# Substitutions in a minibinder against PulS

The target is the pullulanase secretion protein PulS, from Enterobacterales.

Target sequence: MRGLMLLTAVVPLMLVGCQQATTPVTPLTQASQAHQIASLIAGTRYLKNQCAYPGLPADGQIELAAYKAADRRGWQLTSGVAERSEQLYQQLLHDATPQAIQCQEFRQLLQPFITTLPKA

Starting binder sequence: MSEFKKLGFDEEEVEFLEEVAKELEKRGIPKEVAKKIIRFFARLFGKDEENYEELVEQILEFYELFEELEKEAQ

Backbone model:
Amino acid sequence: MRGLMLLTAVVPLMLVGCQQATTPVTPLTQASQAHQIASLIAGTRYLKNQCAYPGLPADGQIELAAYKAADRRGWQLTSGVAERSEQLYQQLLHDATPQAIQCQEFRQLLQPFITTLPKA
Amino acid sequence: MSEFKKLGFDEEEVEFLEEVAKELEKRGIPKEVAKKIIRFFARLFGKDEENYEELVEQILEFYELFEELEKEAQ
């Protein structure tokens, strides 16, 4: 292996960039952060409304819990997260994936978030 | 890896999602968890995955968010 190529391809070492961080660091934009929170809300609403998942609270409580999760990470969410979550929810309703499959996947995936929700 | 094909993704999209799953597994996310997260985001983003690196990073951040939520729920 050519050392000169390795020097120009010290990408792994340069990925550490400012040193210390061996984990790839790609800061999420506020838009991406908002999208993730909106996705949590939409998926949980889908479980509640389409999958009849028991014990899930009103939509406002789902939103508040998602916003708390963002706050714990230090995310400053842009306005419009609720509107984005409604758009994503409508996308789930019109998705070609069979509802039973979506319900099974979301039930398994969203458990960590669901357990933080107040019980209705 | 026909799981993604059952969701309506074409062969090129399946190959792309499989590469994302490999990267997530390499970074320590269990394979089955990575696949579930990918299926979740693929449905919400549709089939327009414009940026491989951005998708990988969003999924990694989502997984970290869930690890924190699990600690809260204990």
């Amino acid at each position: 292996m050519r050392g000169l190529m390795l020097l120009t391809a010290v990408v792994p070492l340069m990925l550490v960039g400012c040193q210390q961080a061996t984990t790839p660091v790609t800061p999420l934009t506020q838009a991406s952060q908002a999208h993730q929170i909106a996705s949590l809300i939409a998926g949980t609403r889908y479980l509640k409304n389409q999958c009849a998942y028991p014990g899930l609270p009103a939509d406002g409580q789902i939103e508040l819990a998602a916003y708390k999760a963002a706050d714990r990470r230090g995310w400053q969410l842009t306005s419009g997260v609720a509107e984005r979550s409604e758009q994503l929810y409508q996308q789930l309703l019109h998705d070609a994936t069979p509802q039973a499959i979506q319900c099974q996947e979301f039930r398994q995936l969203l458990q960590p978030f669901i357990t933080t929700l107040p019980k209705a | 890896m026909s799981e993604f094909k059952k969701l309506g993704f074409d062969e090129e999209e399946v190959e792309f999602l499989e590469e994302v799953a490999k990267e997530l597994e390499k970074r320590g996310i269990p394979k089955e968890v990575a696949k579930k997260i990918i299926r979740f985001f693929a449905r919400l983003f549709g089939k327009d995955e414009e940026n491989y690196e951005e998708l990988v990073e969003q999924i990694l951040e989502f997984y970290e968010l869930f690890e924190e939520l699990e600690k809260e729920a204990q």

All structures and outcomes here are computed rather than measured, with each effect judged by comparing predicted interfaces.

## F to M at position 40

What happens when M replaces F40 in the binder's third helix?

Result: The variant ranks worse than the starting design. F40 lies against target S39, F106 and L109, whereas the binder with M40 cannot be placed reliably. The ring may fill this largely nonpolar patch better than a flexible chain.

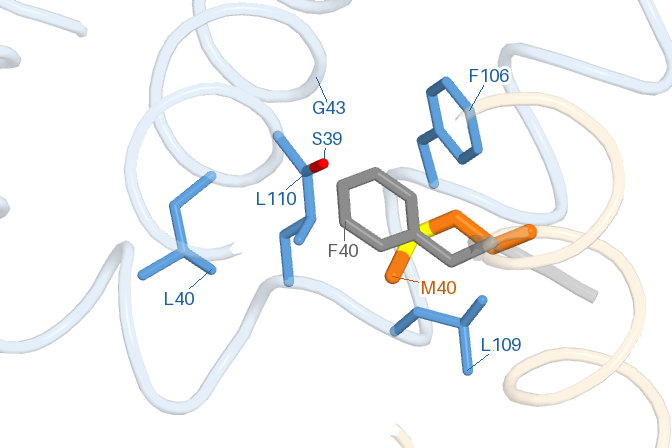
F (gray) to M (orange) at position 40, with target residues including S39, F106 and L109 in blue. Here and below, any dashes link polar atoms that lie close in one sampled model; the discussion ignores those that don't recur across predictions.

## L to M at position 65

How does L to M at position 65, in the fourth helix, fare?

Result: Predicted affinity is higher, and this becomes the running best. Both side chains rest on target R73, while binder R43 and F62 lose their packing against target Q102 and L40, respectively. These contacts do not explain the gain.

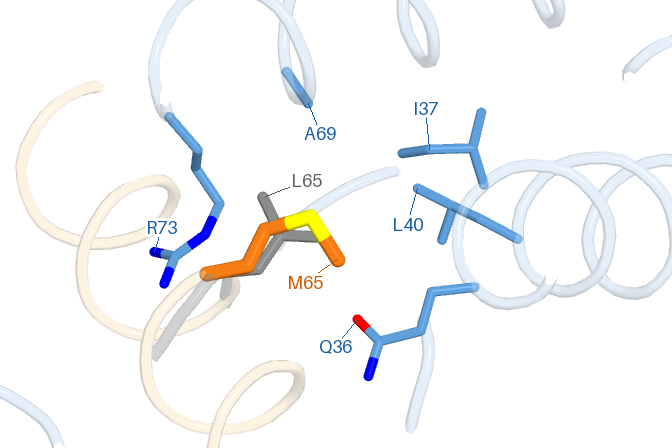
L to M at position 65, with target Q36, L40, A69 and R73.

## R to E at position 43

What follows from reversing a charge, with R to E at position 43?

Result: The design ranks worse. E43 keeps the hydrogen bond to target T97 and adds one to Q102, but sits near the target's negative D95, where repulsion may outweigh the new bond. Binder L44 also loses its backbone hydrogen bond to target Q91.

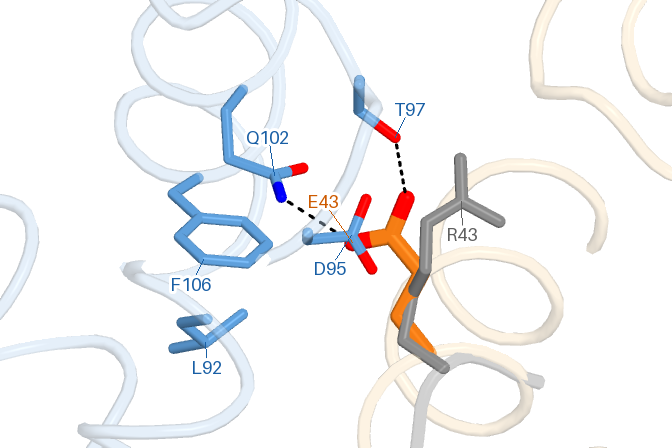
R to E at position 43, with the old binder overlaid on the new pose beside target D95, T97 and Q102.

## L to K at position 44, E to S at 57, E to W at 72

What do K44, S57 and W72 do together?

Result: Predicted affinity is lower. The binder shifts, and K44 touches target Q91 in place of the S39, L88 and L92 that L44 covered. S57 lets go of target T26, and W72 stays against target R72 without the salt bridge. Any of these losses could contribute.

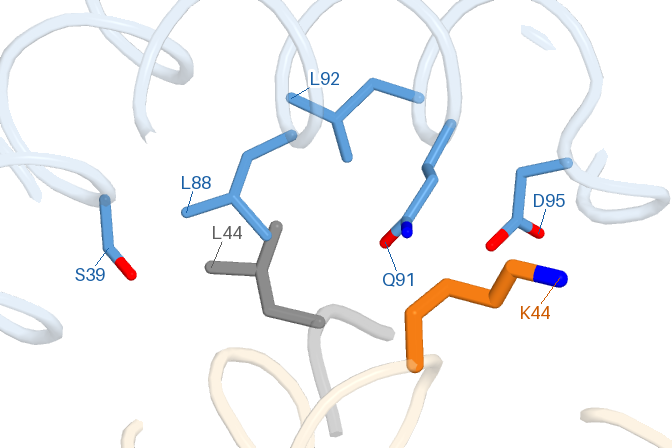
L to K at position 44, with target S39, L88, Q91 and L92.

## L to N at position 44

What about L to N at position 44 alone?

Result: This variant ranks worse than the running best. N44 still reaches target L88 and L92 but loses the packing on S39 and the backbone hydrogen bond to Q91. A polar amide probably suits these greasy neighbours less well than leucine does.

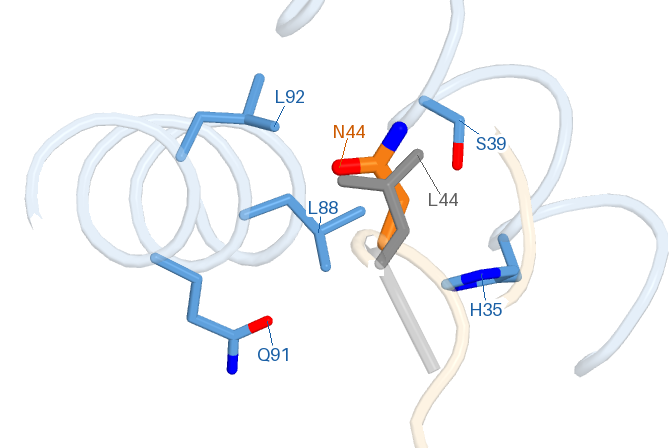
L to N at position 44, with target S39, L88, Q91 and L92.

## F to Y at position 62

How does adding a hydroxyl, through F to Y at position 62, affect the design?

Result: Predicted affinity drops. Y62 retains the contacts with target Q36 and L109 and adds L40, while binder F40 loses target L110. Burying a hydroxyl among leucines may be costly, though the contacts alone give no clear reason.

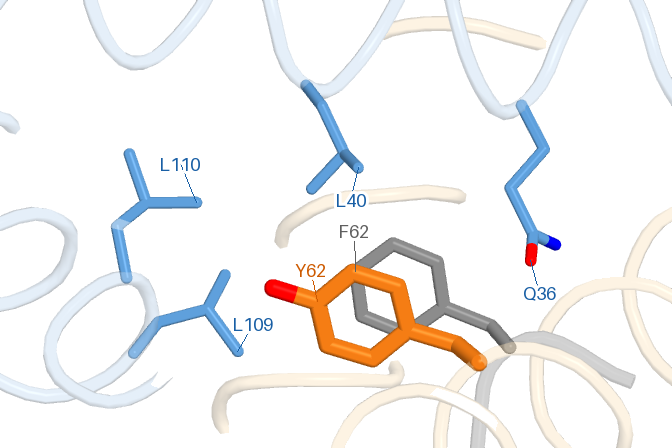
F to Y at position 62, with target Q36, L40, L109 and L110.

## E to D at position 54

What comes of shortening the binder's E54 to D?

Result: The ranking is about the same, so E54 stays. The shorter acid loses the hydrogen bond to target S32. That bond may matter little, or new contacts, such as a hydrogen bond from binder N51 to target H35, may compensate.

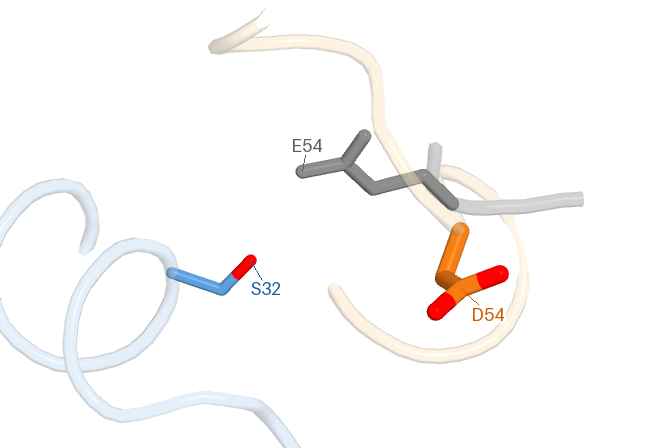
E to D at position 54, with target S32.

## K to L at position 36, F to I at 40, F to L at 45

How does the binder fare with the aliphatic side chains L36, I40 and L45?

Result: It ranks worse. L36 lies along target E105, Q108 and L109, where K36 only grazed the surface, and L45 keeps the contact with target H35. I40 gains target E105 but gives up S39 and L110. Losing the ring at 40 is a plausible cause, although it is not isolated here.

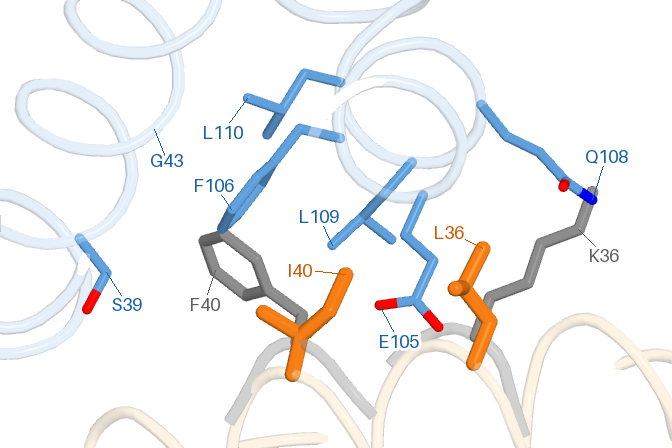
F to I at position 40 and K to L at position 36, with target S39, E105, F106, Q108 and L109.

## Q to M at position 58

What is the effect of exchanging an amide for a thioether, with Q to M at position 58?

Result: Predicted affinity is far higher, making this the running best. Q58 touched target L28 and hydrogen-bonded to S32 and, through its backbone, Q36. M58 instead lies against target H35 and Q36, and the binder shifts. Binder E61 trades its salt bridge with target R73 for hydrogen bonds to Q33 and Q36, and the backbone of binder F62 also bonds to target Q36. The gain may come from this reseating as much as from methionine's own packing.

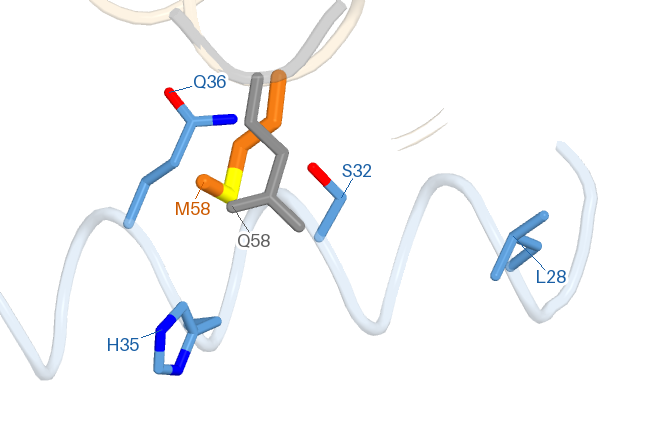
Q to M at position 58, with target L28, S32, H35 and Q36.

## E to I at position 49, E to Y at 54, L to M at 69

What happens when I49, Y54 and M69 arrive together?

Result: The variant ranks better, and all three are carried forward in the running best. Y54 keeps the contact with target L28, adds packing on S32 and hydrogen-bonds to H35. M69 reaches target T116 as well as P112 and F113. Loop position 49 has no lasting target contact before or after. The added contacts may help, but the credit cannot be divided.

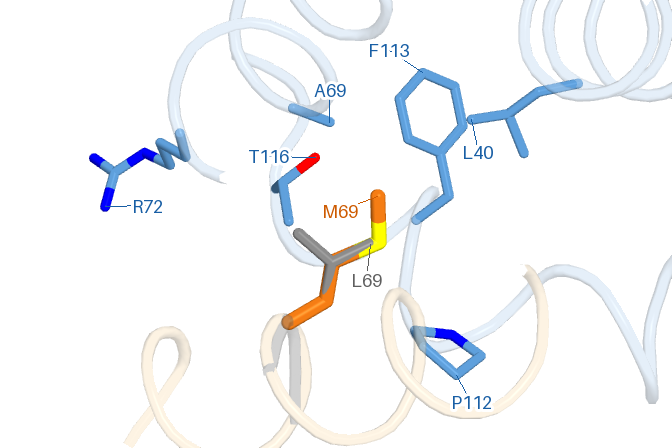
L to M at position 69, with target P112, F113 and T116.

## F to Y at position 40, L to V at 44, E to F at 70

How does the combination of Y40, V44 and F70 compare?

Result: Predicted affinity is far lower. V44 and F70 keep their predecessors' partners, and Y40 adds contact with target G43 and a hydrogen bond to the backbone of S39, so lost contacts do not explain the fall. The hydroxyl might crowd its site, or the shorter valine might fit loosely.

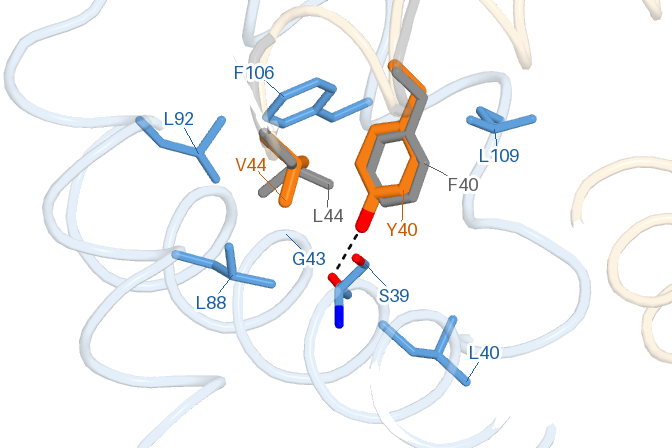
F to Y at position 40 and L to V at position 44, with target S39, G43, L88, L92 and F106.

## K to L at position 36

What does K to L at position 36 do by itself?

Result: Predicted affinity is essentially unchanged, and K36 stays. A hydrogen bond to target Q108 gives way to packing on E105, Q108 and L109, apparently an even trade. This suggests that the earlier loss with L36, I40 and L45 came from the other substitutions, although the surrounding design has since changed.

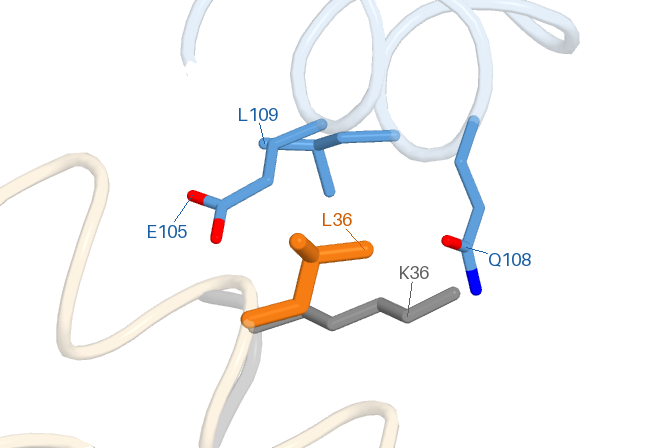
K to L at position 36, with target E105, Q108 and L109.

## F to L at position 66

What if the ring of binder F66 is exchanged for L?

Result: The variant ranks about level and is not kept. L66 holds on to target L109 and P112 but no longer reaches L40, L110 or F113. The ring's broader coverage appears dispensable here.

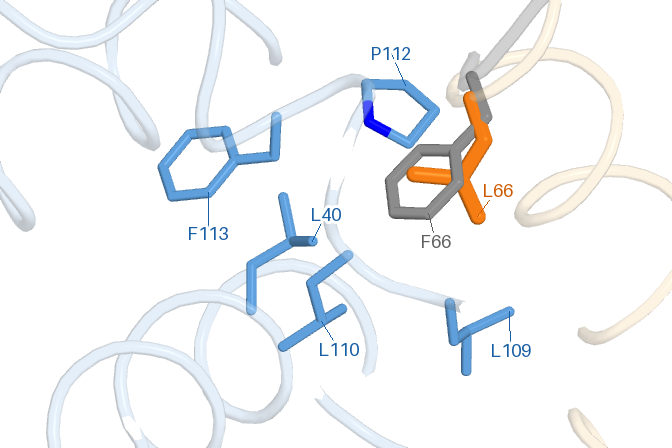
F to L at position 66, with target L40, L109, L110, P112 and F113.

## K to G at position 6, K to L at 36, A to N at 73

Where do G6, L36 and N73 leave the design?

Result: Predicted affinity holds roughly steady, and the running best stands. Neither residue at position 6 engages the target. L36 again swaps the hydrogen bond to target Q108 for packing, and N73 hydrogen-bonds to target T115, which A73 only brushed.

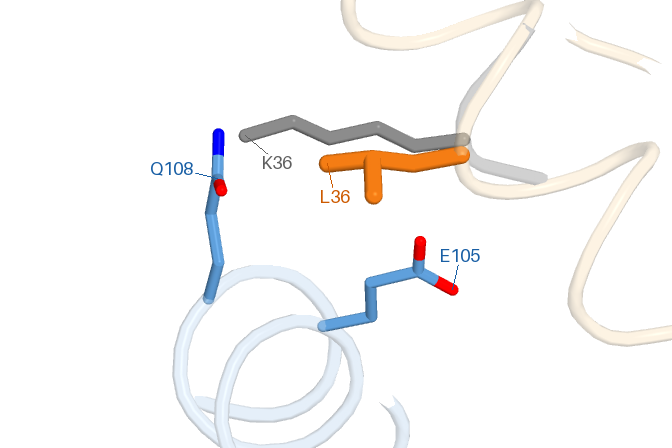
K to L at position 36, with target E105 and Q108.

## V to K at position 33

What is the effect of adding a charge, with V to K at position 33?

Result: The ranking hardly moves, and V33 remains. Neither side chain makes a lasting contact with the target, which probably explains the tolerance.

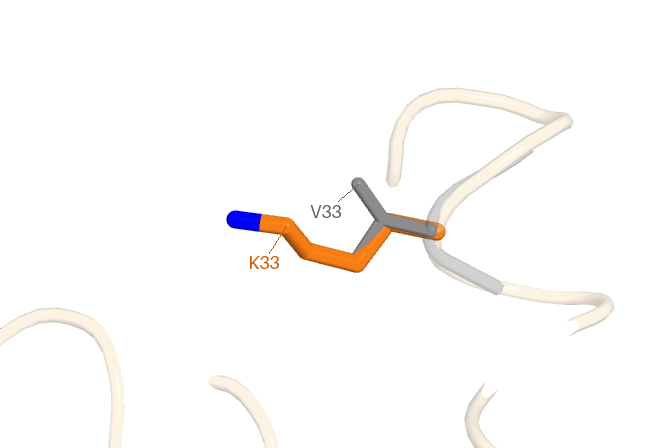
V to K at position 33, with no target residue near enough to draw.

## K to S at position 36

How does the binder respond when K36 shrinks to S?

Result: There is no clear change in predicted affinity, so K36 is retained. S36 loses the hydrogen bond to target Q108 and only skims L109, suggesting that this bond contributes little.

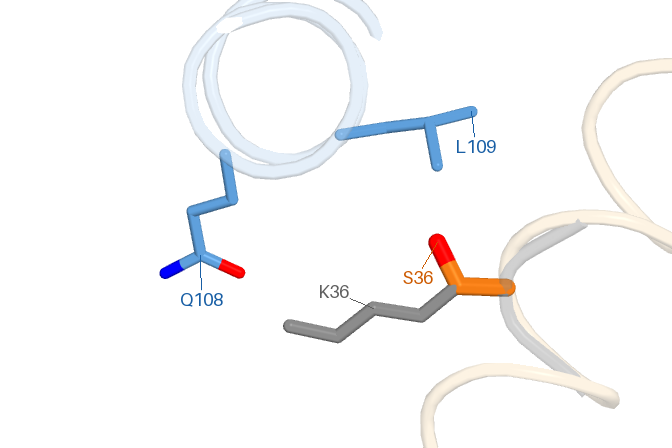
K to S at position 36, with target Q108 and L109.

## K to G at position 6, V to K at 33, A to N at 73

What do G6, K33 and N73 do in combination?

Result: The variant ranks about the same and is not adopted. Positions 6 and 33 still form no steady target contact. N73 rests on target T115 and hydrogen-bonds to the backbone of P112, while binder M69 loses target T116, perhaps offsetting any benefit.

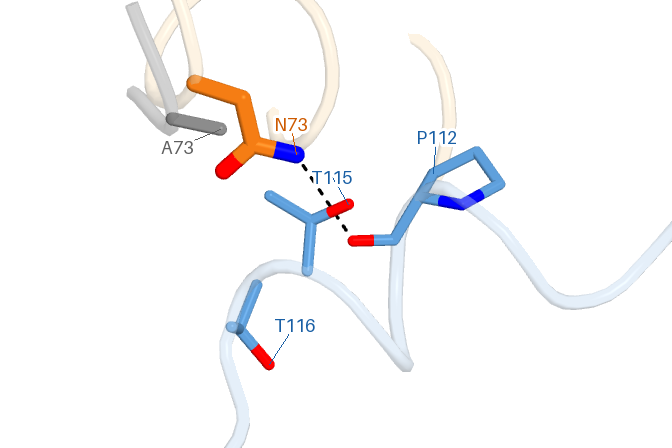
A to N at position 73, with target P112, T115 and T116.

## The final design and what PulS wants from a binder

The overall best carries E to I at position 49, E to Y at 54, Q to M at 58, and L to M at both 65 and 69. It ranks far better than the start, and its interface is predicted with confidence.

Final sequence: MSEFKKLGFDEEEVEFLEEVAKELEKRGIPKEVAKKIIRFFARLFGKDIENYEYLVEMILEFYEMFEEMEKEAQ

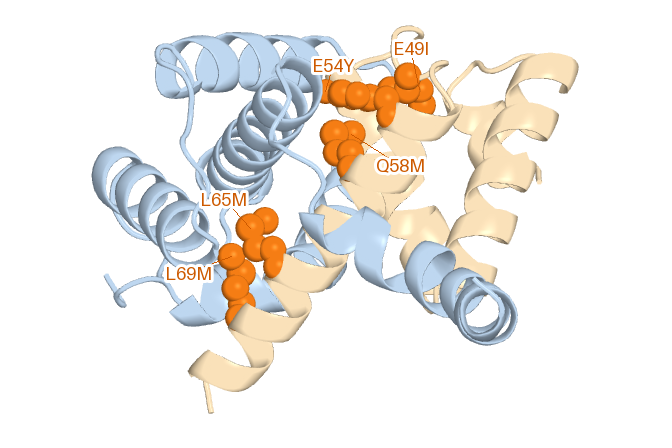
The final complex, with the target pale blue, the binder pale orange and the side chains that differ from the start as orange spheres.

On the binder's third helix, the predictions favor F40 against target S39, F106, L109 and L110, and L44 against target S39, L88 and L92. They prefer R to E at position 43, where the final arginine bonds to target Q102 and E105.

On the fourth helix, they favor M58 against target Q36, the largest gain from one substitution, along with F62 beside the same residue and M65 on target R73 and W75. Binder Y54 and M69 are supported only as a group with I49. Binder E64, E68 and E72 form salt bridges with target R73 or R72, though none is tested alone. Binder positions 6, 33, 36, 66 and 73 tolerate the replacements tried.

The predictions argue against an acid at binder position 43, a polar residue at 44, tyrosine at 62 and methionine at 40. Every variant that replaces F40 or L44 ranks worse, so the modelled preference is to preserve both the shape and the nonpolar character of these side chains.